# Tuning an antibody Fv against an ArsR-family regulator

The surface covered by this antibody Fv was largely helical, with leucine, phenylalanine and methionine side chains set among lysines, arginines and glutamates. It belonged to an ArsR-family transcriptional regulator from Thermodesulfobacteriota.

Target sequence: MDKFLKQTKALADGNRLRIIAALLRQPELCVCQITELLGLSTATVSRHISVIQNAGLVTSRKDSRWVYYRLADDFPGRLRQWLEEELMYSREMEKDKLTLKFILSMSVEELCSKRGR

Starting Fv: VH: QVQLVQSGAEVKKPGASVKVSCKASGYTSTRSAINWMRQAPGQGLEWMGWIIVLFGRATYADKFQGRVTFTLDTSISTAYMELSRLRSDDTAVYYCAREEYPRPEDVYWGQGTLVTVSS VL: DVVMTQSPLSLPVTLGQPASISCRSSQSYLSSDINLVVHWYLQKPGQSPQLLIYLDSDRASGVPDRFSGSGSGTDFTLKISRVEAEDVGVYYCMQELLNPNTFGQGTKLEIK

Structure prediction before any mutation:
């Protein structure tokens, strides 16, 4: 009950859905890539990521200097499929797809190092 | 509201280099990319690559890798494309186009710069 | 490179009649990870190209609603419900997801 309630609450936000959609398209993203995608403050993005992580929908790893996020290995399969179906044709997510193309053309070292993240 | 003004036409000999400028007027954002295209006489458009304004990060189409360089001078809101080791089939009109990367509906084109490569 | 093939390459149309331009990609992307994104441009005589349709079907600012785009997978279509004299020019499709971005060959629309 508590885990399911946390998961549904975590998905009830447009920016958190944008993070999930980006991670459905890319296996991992650095926190500064997510910040650049959303165009929000670092603090706001960190709060959104914490909500998703506390719901068990994403996991993180550290690579010496950078934190990377990915969808959790135990992400509910039916929930993942539903999100893929609903998000695939959303115009907001199509715009994010193009924005992500620009972000991925920048190196992680360059983006994350210069922004102090 | 952004206007892009490109440098004037150039005539070059084979083996030379050319540097085309693209100056923005009006409001600009670091969340943008400057695309470079060319169009040979009587032919279609060809994408050469882009430069991401935020960090000056360029991506080049494989065909032009090693011969083209994109740069920025943000102090004067100007982007540059330099193409080296010119050959006659580089004769074309060269275009810059600015797009905003959370707003793909906002694309602004320069007027074009004719580069003629002849001996 | 993704080849974008336009049809027809020449399109004479009577004023007030509909027009349709197709664009087909050389790659059928079957993975759920990447779908092509297609934009449509018009280059009027003596002018720089201008964006008509982005993200397959969305009209750019100031583009009349007689222009519409559709398609998915490998097949994309631009339609003009009633051609006007100002619509003369060369129409290009472009995919903007897989590097390098690639244009179709162009479709020259003329009033006959």
């Amino acid at each position: 009950m508590d885990k399911f309630l946390k998961q549904t609450k975590a998905l009830a936000d447009g920016n958190r859905l944008r993070i999930i959609a980006a991670l459905l398209r890319q296996p991992e993203l650095c926190v500064c890539q997510i910040t650049e995608l959303l165009g929000l403050s670092t603090a706001t993005v960190s709060r959104h990521i914490s909500v998703i992580q506390n719901a068990g929908l994403v996991t993180s790893r550290k690579d010496s200097r950078w934190v990377y996020y990915r969808l959790a290995d135990d992400f509910p399969g039916r929930l993942r499929q539903w999100l893929e179906e609903e998000l695939m044709y959303s115009r907001e997510m199509e715009k994010d797809k193009l924005t992500l193309k620009f972000i991925l053309s920048m190196s992680v070292e360059e983006l994350c190092s210069k922004r102090g993240r | 509201q952004v206007q892009l003004v490109q440098s004037g036409a150039e005539v070059k000999k084979p083996g030379a280099s050319v540097k085309v400028s693209c100056k923005a007027s009006g409001y600009t954002s670091t969340r943008s990319a400057i695309n470079w295209m060319r169009q040979a006489p009587g032919q279609g458009l060809e994408w050469m690559g882009w430069i991401i304004v935020l960090f000056g990060r360029a991506t080049y189409a494989d065909k032009f890798q090693g011969r083209v360089t994109f740069t920025l001078d943000t102090s004067i809101s100007t982007a540059y494309m330099e193409l080296s080791r010119l050959r006659s089939d580089d004769t074309a009109v060269y275009y810059c186009a600015r797009e905003e990367y959370p707003r793909p509906e906002d694309v602004y084109w320069g007027q074009g710069t004719l580069v003629t490569v002849s001996s | 490179d993704v080849v974008m093939t336009q049809s027809p390459l020449s399109l004479p149309v009577t004023l007030g009649q509909p027009a349709s331009i197709s664009c087909r990609s050389s790659q059928s992307y079957l993975s759920s990870d990447i779908n092509l994104v297609v934009h449509w441009y018009l280059q009027k005589p003596g002018q720089s190209p201008q964006l008509l349709i982005y993200l397959d079907s969305d009209r750019a600012s100031g583009v009349p609603d007689r222009f519409s785009g559709s398609g998915s997978g490998t097949d994309f279509t631009l339609k003009i419900s009633r051609v006007e004299a100002e619509d003369v020019g060369v129409y290009y499709c472009m995919q903007e997801l897989l590097n390098p971005n690639t244009f179709g060959q162009g479709t020259k629309l003329e009033i006959k």

All structures and outcomes were computational predictions, with nothing measured in a laboratory. Each mutant was compared with its parent, the best design up to that point. Residues were numbered sequentially along each chain, without an antibody numbering scheme.

## 1. Light-chain E96N

Light-chain Glu96, in CDR-L3, rested against target Leu98. With asparagine in its place, predicted binding was stronger, and the mutant became the parent.

The new residue made a backbone hydrogen bond with target Lys101, while heavy-chain Tyr101 and light-chain Leu97 took over the packing on target Leu98. Some heavy-chain contacts with target Thr99 and Phe102 lapsed. A shorter, neutral side chain probably suited the nonpolar neighborhood better than a carboxylate did.

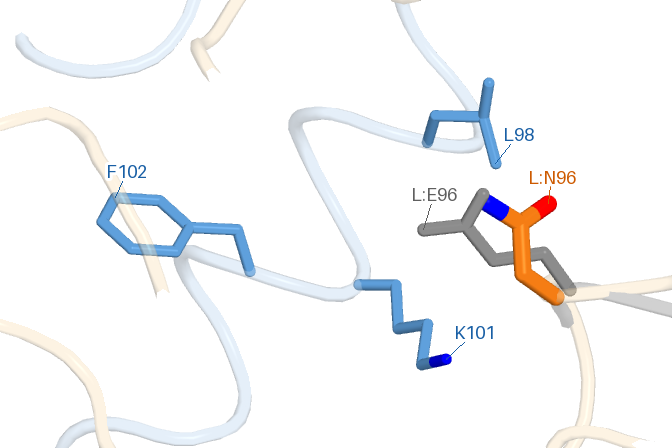
Light-chain E96N near target Leu98, Lys101 and Phe102, with the old side chain gray, the new one orange and target residues blue. Here and below, any dashes link polar atoms that lie close in one sampled model; only those that persist from model to model count as bonds in the text.

## 2. Light-chain D33L

In CDR-L1, light-chain Asp33 only grazed target Met88. Substituting leucine left predicted binding about the same, and the parent was kept. The leucine reached target Leu24 and Glu84, but light-chain Leu97 lost its contact with target Leu98, so the changes may have offset each other.

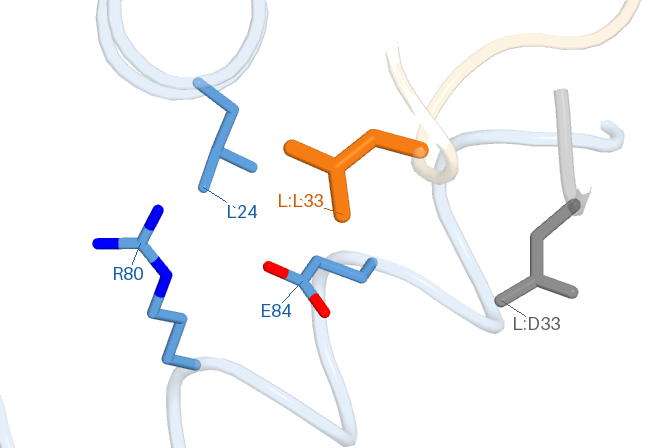
Light-chain D33L near target Leu24, Arg80 and Glu84, with the old binder superimposed on the new pose.

## 3. Light-chain I34L

Light-chain Ile34, which lay against target Arg25, was exchanged for its isomer leucine. The mutant came out level in the prediction and was set aside. Leucine met the same arginine, suggesting that this contact tolerated a change in branching.

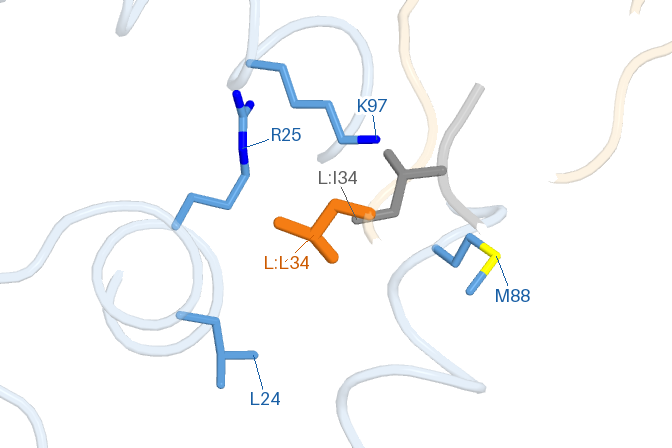
Light-chain I34L among target Leu24, Arg25, Met88 and Lys97.

## 4. Heavy-chain S32I

Isoleucine replaced heavy-chain Ser32, a CDR-H1 residue at the fringe of target Phe102. No real change in binding was predicted, and the parent stayed. The larger side chain still only skimmed the ring, apparently too peripheral to add useful packing. Heavy-chain Tyr101 stopped packing against target Thr99, as did light-chain Ile34 against target Arg25.

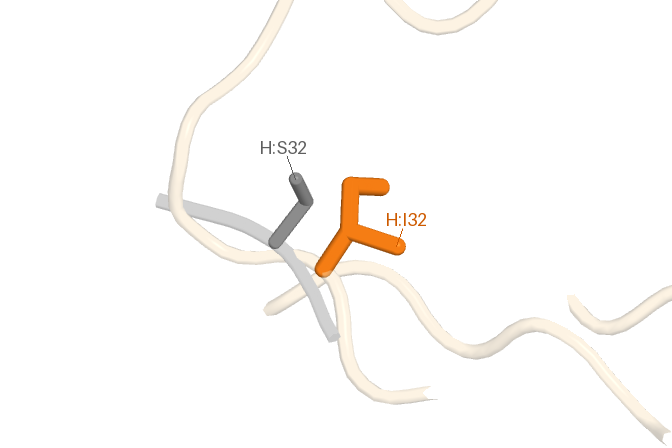
Heavy-chain S32I, with no target residue near enough to draw.

## 5. Heavy-chain P102D

Heavy-chain Pro102, in CDR-H3, made only glancing contact with target Lys95 and Thr99. Aspartate here was expected to hurt and was not retained.

A backbone hydrogen bond formed with target Lys95, and heavy-chain contacts appeared at target Glu36 and Phe102. However, packing on target Leu98 diminished, and light-chain Asn99 lost its hydrogen bond to target Lys101. Proline restricts the backbone and may have held the loop in a useful shape.

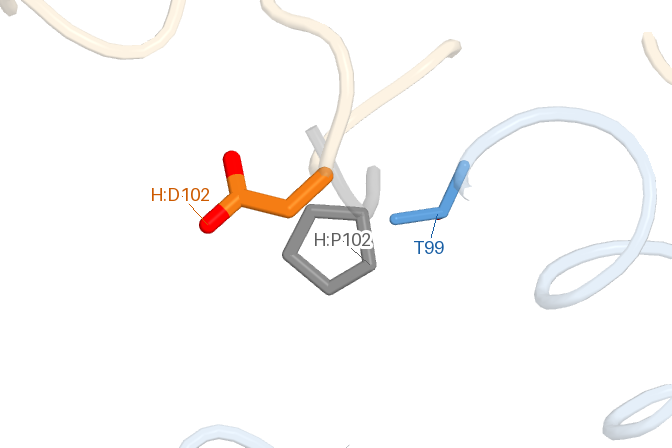
Heavy-chain P102D beside target Thr99.

## 6. Heavy-chain F55V

Heavy-chain Phe55, in CDR-H2, spread across target Met106, Glu110, Leu111 and Lys114. Changing it to valine gave a predicted gain, and the substitution was carried forward.

Valine touched only target Met106 and Glu110, but heavy-chain Ile52 now met target Ser105, and heavy-chain Leu54 met target Met106. The smaller residue probably let its neighbors settle closer to the surface.

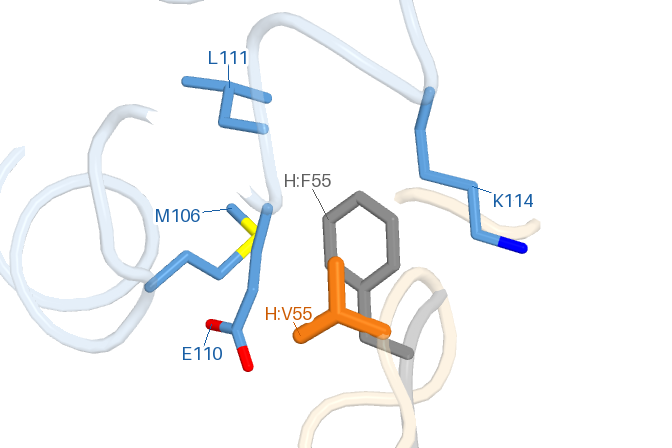
Heavy-chain F55V with target Met106, Glu110, Leu111 and Lys114.

## 7. Heavy-chain R57Y; light-chain L30V, I34V and L97F

In the parent, heavy-chain Arg57 of CDR-H2 formed a salt bridge with target Glu110. Light-chain Leu30 lay against target Arg25, light-chain Ile34 against target Met88, and light-chain Leu97 against target Lys97 and Leu98. Replacing all four brought a large predicted loss, so the parent stood.

Tyrosine packed against target Ser105, Met106 and Glu110 but could not form the salt bridge. Neither valine held a steady contact, and phenylalanine reached only target Lys97. Lost charge pairing and thinner light-chain packing could both have contributed.

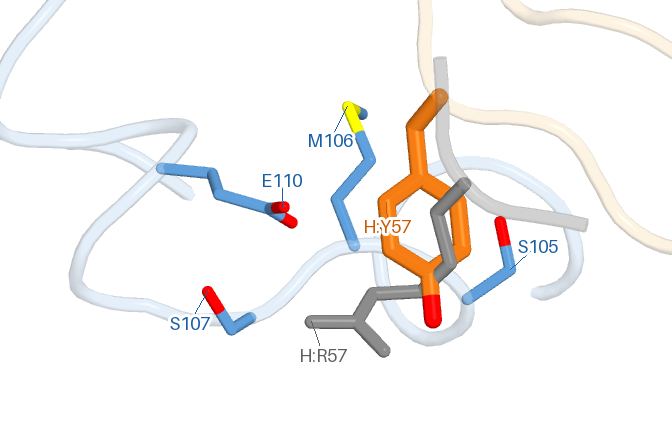
Heavy-chain R57Y near target Ser105, Met106, Ser107 and Glu110.

## 8. Heavy-chain V55F and R57K; light-chain I34F and L36P

Heavy-chain Val55 touched target Met106 and Glu110, and heavy-chain Arg57 paired with that glutamate. Light-chain Ile34 met target Met88, while light-chain Leu36 had no lasting contact. The combined mutant came out far behind in the prediction and was dropped.

Lysine preserved the salt bridge. The heavy-chain phenylalanine met target Met106 and Lys114, the light-chain phenylalanine brushed target Arg25, and proline found no steady partner. Reversing F55V probably contributed, and proline may have distorted CDR-L1, but the effects were not separated.

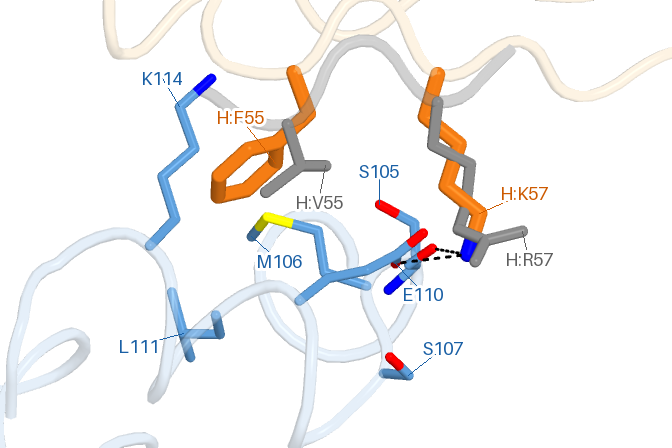
Heavy-chain V55F and R57K near target Ser105, Met106, Glu110 and Lys114.

## 9. Heavy-chain E100Q

Heavy-chain Glu100, in CDR-H3, scarcely reached target Phe102. Conversion to glutamine was roughly neutral in the prediction and was not adopted. The amide remained just as marginal, although light-chain Leu55 picked up target Leu98. The charge here seemed to matter little.

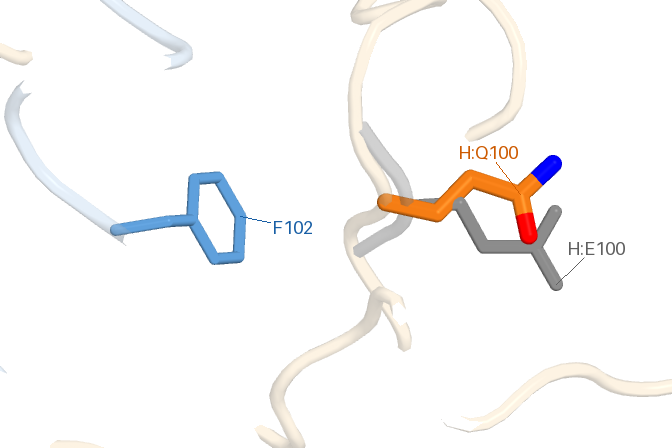
Heavy-chain E100Q beside target Phe102.

## 10. Heavy-chain W50V

Heavy-chain Trp50, in CDR-H2, leaned on target Lys101 and Phe102. Predicted binding was weaker with valine, so tryptophan stayed.

Valine made no consistent target contact, and heavy-chain Ile52 lost target Ser105. The broad indole ring probably filled space that valine could not, and a salt bridge gained between heavy-chain Glu105 and target Lys95 did not compensate.

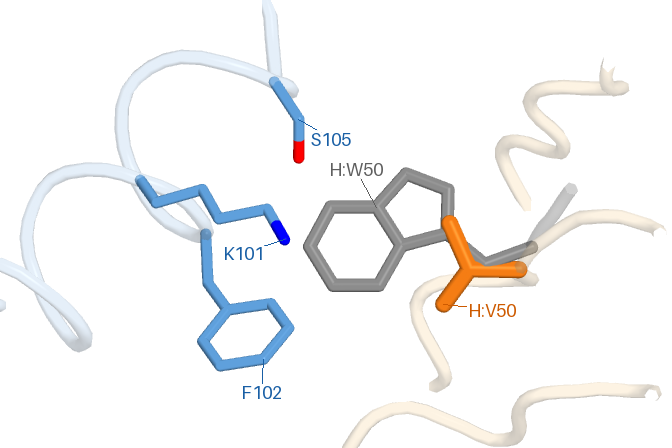
Heavy-chain W50V with target Lys101, Phe102 and Ser105.

## 11. Heavy-chain A33L

Leucine replaced heavy-chain Ala33, which sat against target Phe102 from CDR-H1. Predicted binding was much weaker, and alanine was retained.

Leucine still touched the ring, but heavy-chain Ile52 and Leu54 lost their packing on target Ser105 and Met106, respectively. The added bulk may have propped the surfaces apart where only a small side chain fitted.

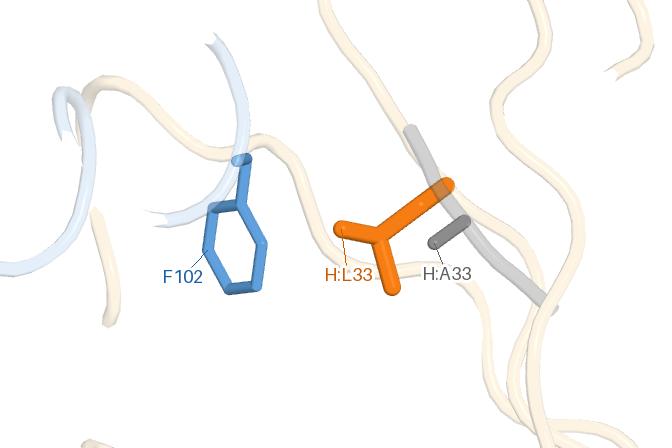
Heavy-chain A33L next to target Phe102.

## 12. Light-chain N99D

Light-chain Asn99, in CDR-L3, formed a hydrogen bond with target Lys101. Aspartate produced a predicted loss, leaving the parent in place.

The hydrogen bond became a salt bridge, while heavy-chain Leu54 lost contact with target Met106. Stripping water from a carboxylate is costly, and the new ion pair may not have repaid that cost.

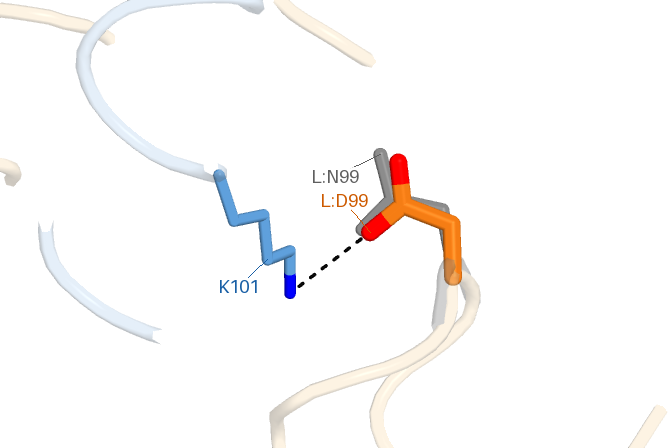
Light-chain N99D beside target Lys101.

## 13. Heavy-chain T30D and S32A; light-chain D33L and N101F

Heavy-chain Thr30 and Ser32, in CDR-H1, lightly brushed target Arg115 and Phe102, respectively. Light-chain Asp33 grazed target Tyr89, and light-chain Asn101, in CDR-L3, hydrogen-bonded to target Lys101. This mutant came out ahead in the prediction, and all four substitutions entered the parent.

The new aspartate formed a salt bridge with target Arg115, while alanine remained peripheral. Leucine packed against target Leu24 and Glu84 and made a backbone hydrogen bond with target Arg25. Phenylalanine lay against target Lys101, which gained a salt bridge to heavy-chain Glu99 and lost its hydrogen bond to light-chain Asn99. Added charge pairing and nonpolar contact plausibly helped together. No single substitution could be credited, and D33L alone had been neutral in an earlier parent.

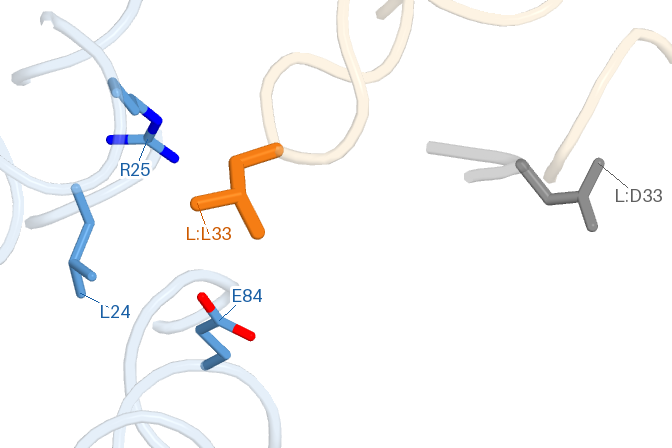
Light-chain D33L near target Leu24, Arg25 and Glu84, with the old binder overlaid on the new pose.

## 14. Heavy-chain R57L and E105R; light-chain L55W and L97S

Heavy-chain Arg57 paired with target Glu110, and heavy-chain Glu105 just reached target Lys95. Light-chain Leu55, in CDR-L2, covered target Glu94 and Leu98, while light-chain Leu97 covered target Lys97 and Leu98. Together, the substitutions were expected to hurt greatly, and none was kept.

The mutant could not be placed reliably on the target, so no new contacts could explain the result. Disturbing both leucines around target Leu98 was one possible cause, and the altered charges were another.

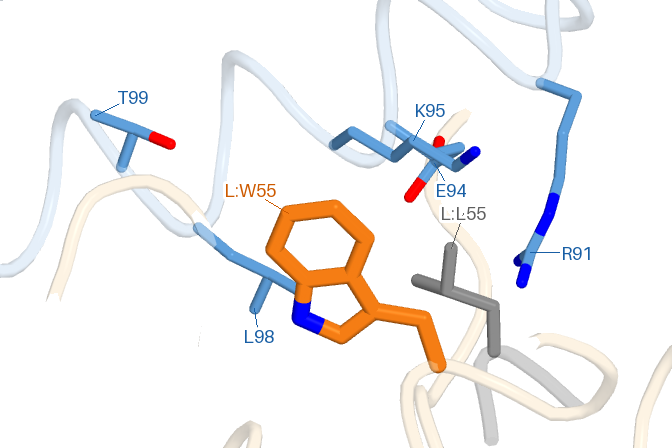
Light-chain L55W with target Arg91, Glu94, Lys95, Leu98 and Thr99.

## 15. Heavy-chain R31K

Heavy-chain Arg31, in CDR-H1, made a salt bridge with target Glu36 and a hydrogen bond to its backbone, but also sat near the positive target Arg115. With lysine, predicted binding was essentially unchanged, and the parent remained.

Lysine only skirted target Glu36, Gly39 and Arg115. Reduced repulsion may have balanced the lost attraction.

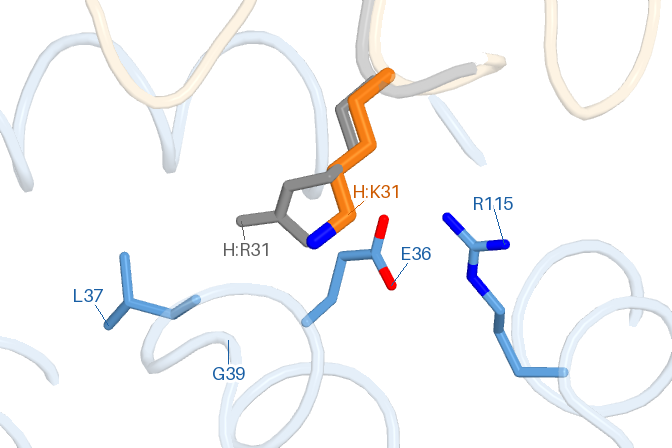
Heavy-chain R31K among target Glu36, Leu37, Gly39 and Arg115.

## 16. Heavy-chain R57T; light-chain I34F, N96L and F101D

Heavy-chain Arg57 bridged to target Glu110, and light-chain Ile34 rested on target Arg25 and Lys97. Light-chain Asn96 and Phe101 engaged target Lys101 through a backbone hydrogen bond and packing, respectively. The combination showed a predicted loss and was discarded.

Threonine hydrogen-bonded to target Glu110, phenylalanine hardly reached target Arg25, and leucine kept the backbone bond. Aspartate paired with target Lys101, which lost its salt bridge to heavy-chain Glu99. Exchanging ion pairs while giving up packing may have been a poor trade, though no substitution was isolated.

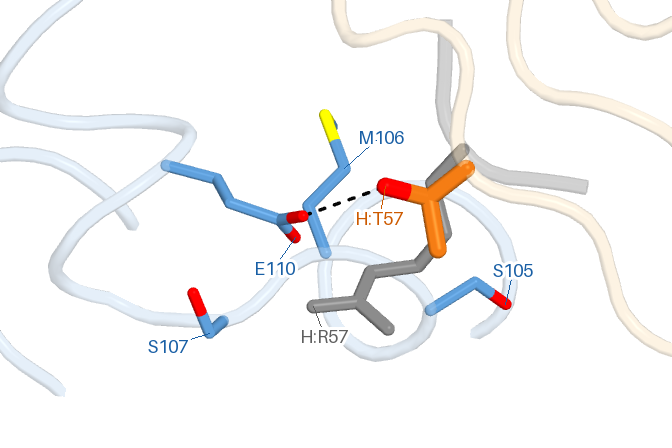
Heavy-chain R57T near target Ser105, Met106, Ser107 and Glu110.

## The final design and what the target favored

Mutant 13 was the best overall. It carried heavy-chain T30D, S32A and F55V with light-chain D33L, E96N and N101F. Its predicted binding was far stronger than that of the starting Fv, and its interface was modelled with confidence.

Final Fv: VH: QVQLVQSGAEVKKPGASVKVSCKASGYTSDRAAINWMRQAPGQGLEWMGWIIVLVGRATYADKFQGRVTFTLDTSISTAYMELSRLRSDDTAVYYCAREEYPRPEDVYWGQGTLVTVSS VL: DVVMTQSPLSLPVTLGQPASISCRSSQSYLSSLINLVVHWYLQKPGQSPQLLIYLDSDRASGVPDRFSGSGSGTDFTLKISRVEAEDVGVYYCMQNLLNPFTFGQGTKLEIK

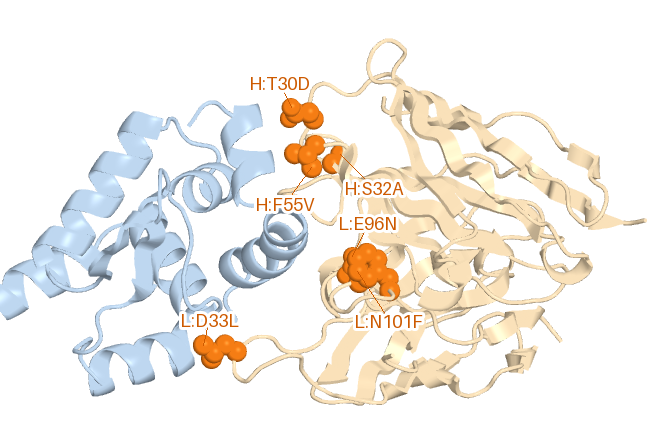
The whole final complex, with the target pale blue, the binder pale orange and side chains that differ from the start as orange spheres.

The predictions favored close packing around target Leu98, Lys101 and Phe102. On the heavy chain, this meant a large aromatic at position 50 and a small residue at 33, supported by Tyr101, Pro102 and Pro104. On the light chain, it meant neutral asparagines at 96 and 99, with Leu55, Leu97 and Phe101 supplying nonpolar contact. Beside target Met106, compact valine was preferred to phenylalanine at heavy-chain position 55.

Salt bridges surrounded this core, joining heavy-chain Asp30, Arg31 and Arg57 to target Arg115, Glu36 and Glu110, respectively, and light-chain Asp58 to target Arg91. Heavy-chain position 31 tolerated lysine. Every mutant lacking heavy-chain Arg57 fell behind, although each also carried other substitutions.

The predictions disfavored crowding heavy-chain position 33, shrinking heavy-chain Trp50, and placing aspartate at heavy-chain position 102 or light-chain position 99. They favored side chains that fitted the available space and preserved their neighbors' contacts, and an added salt bridge did not by itself ensure a gain.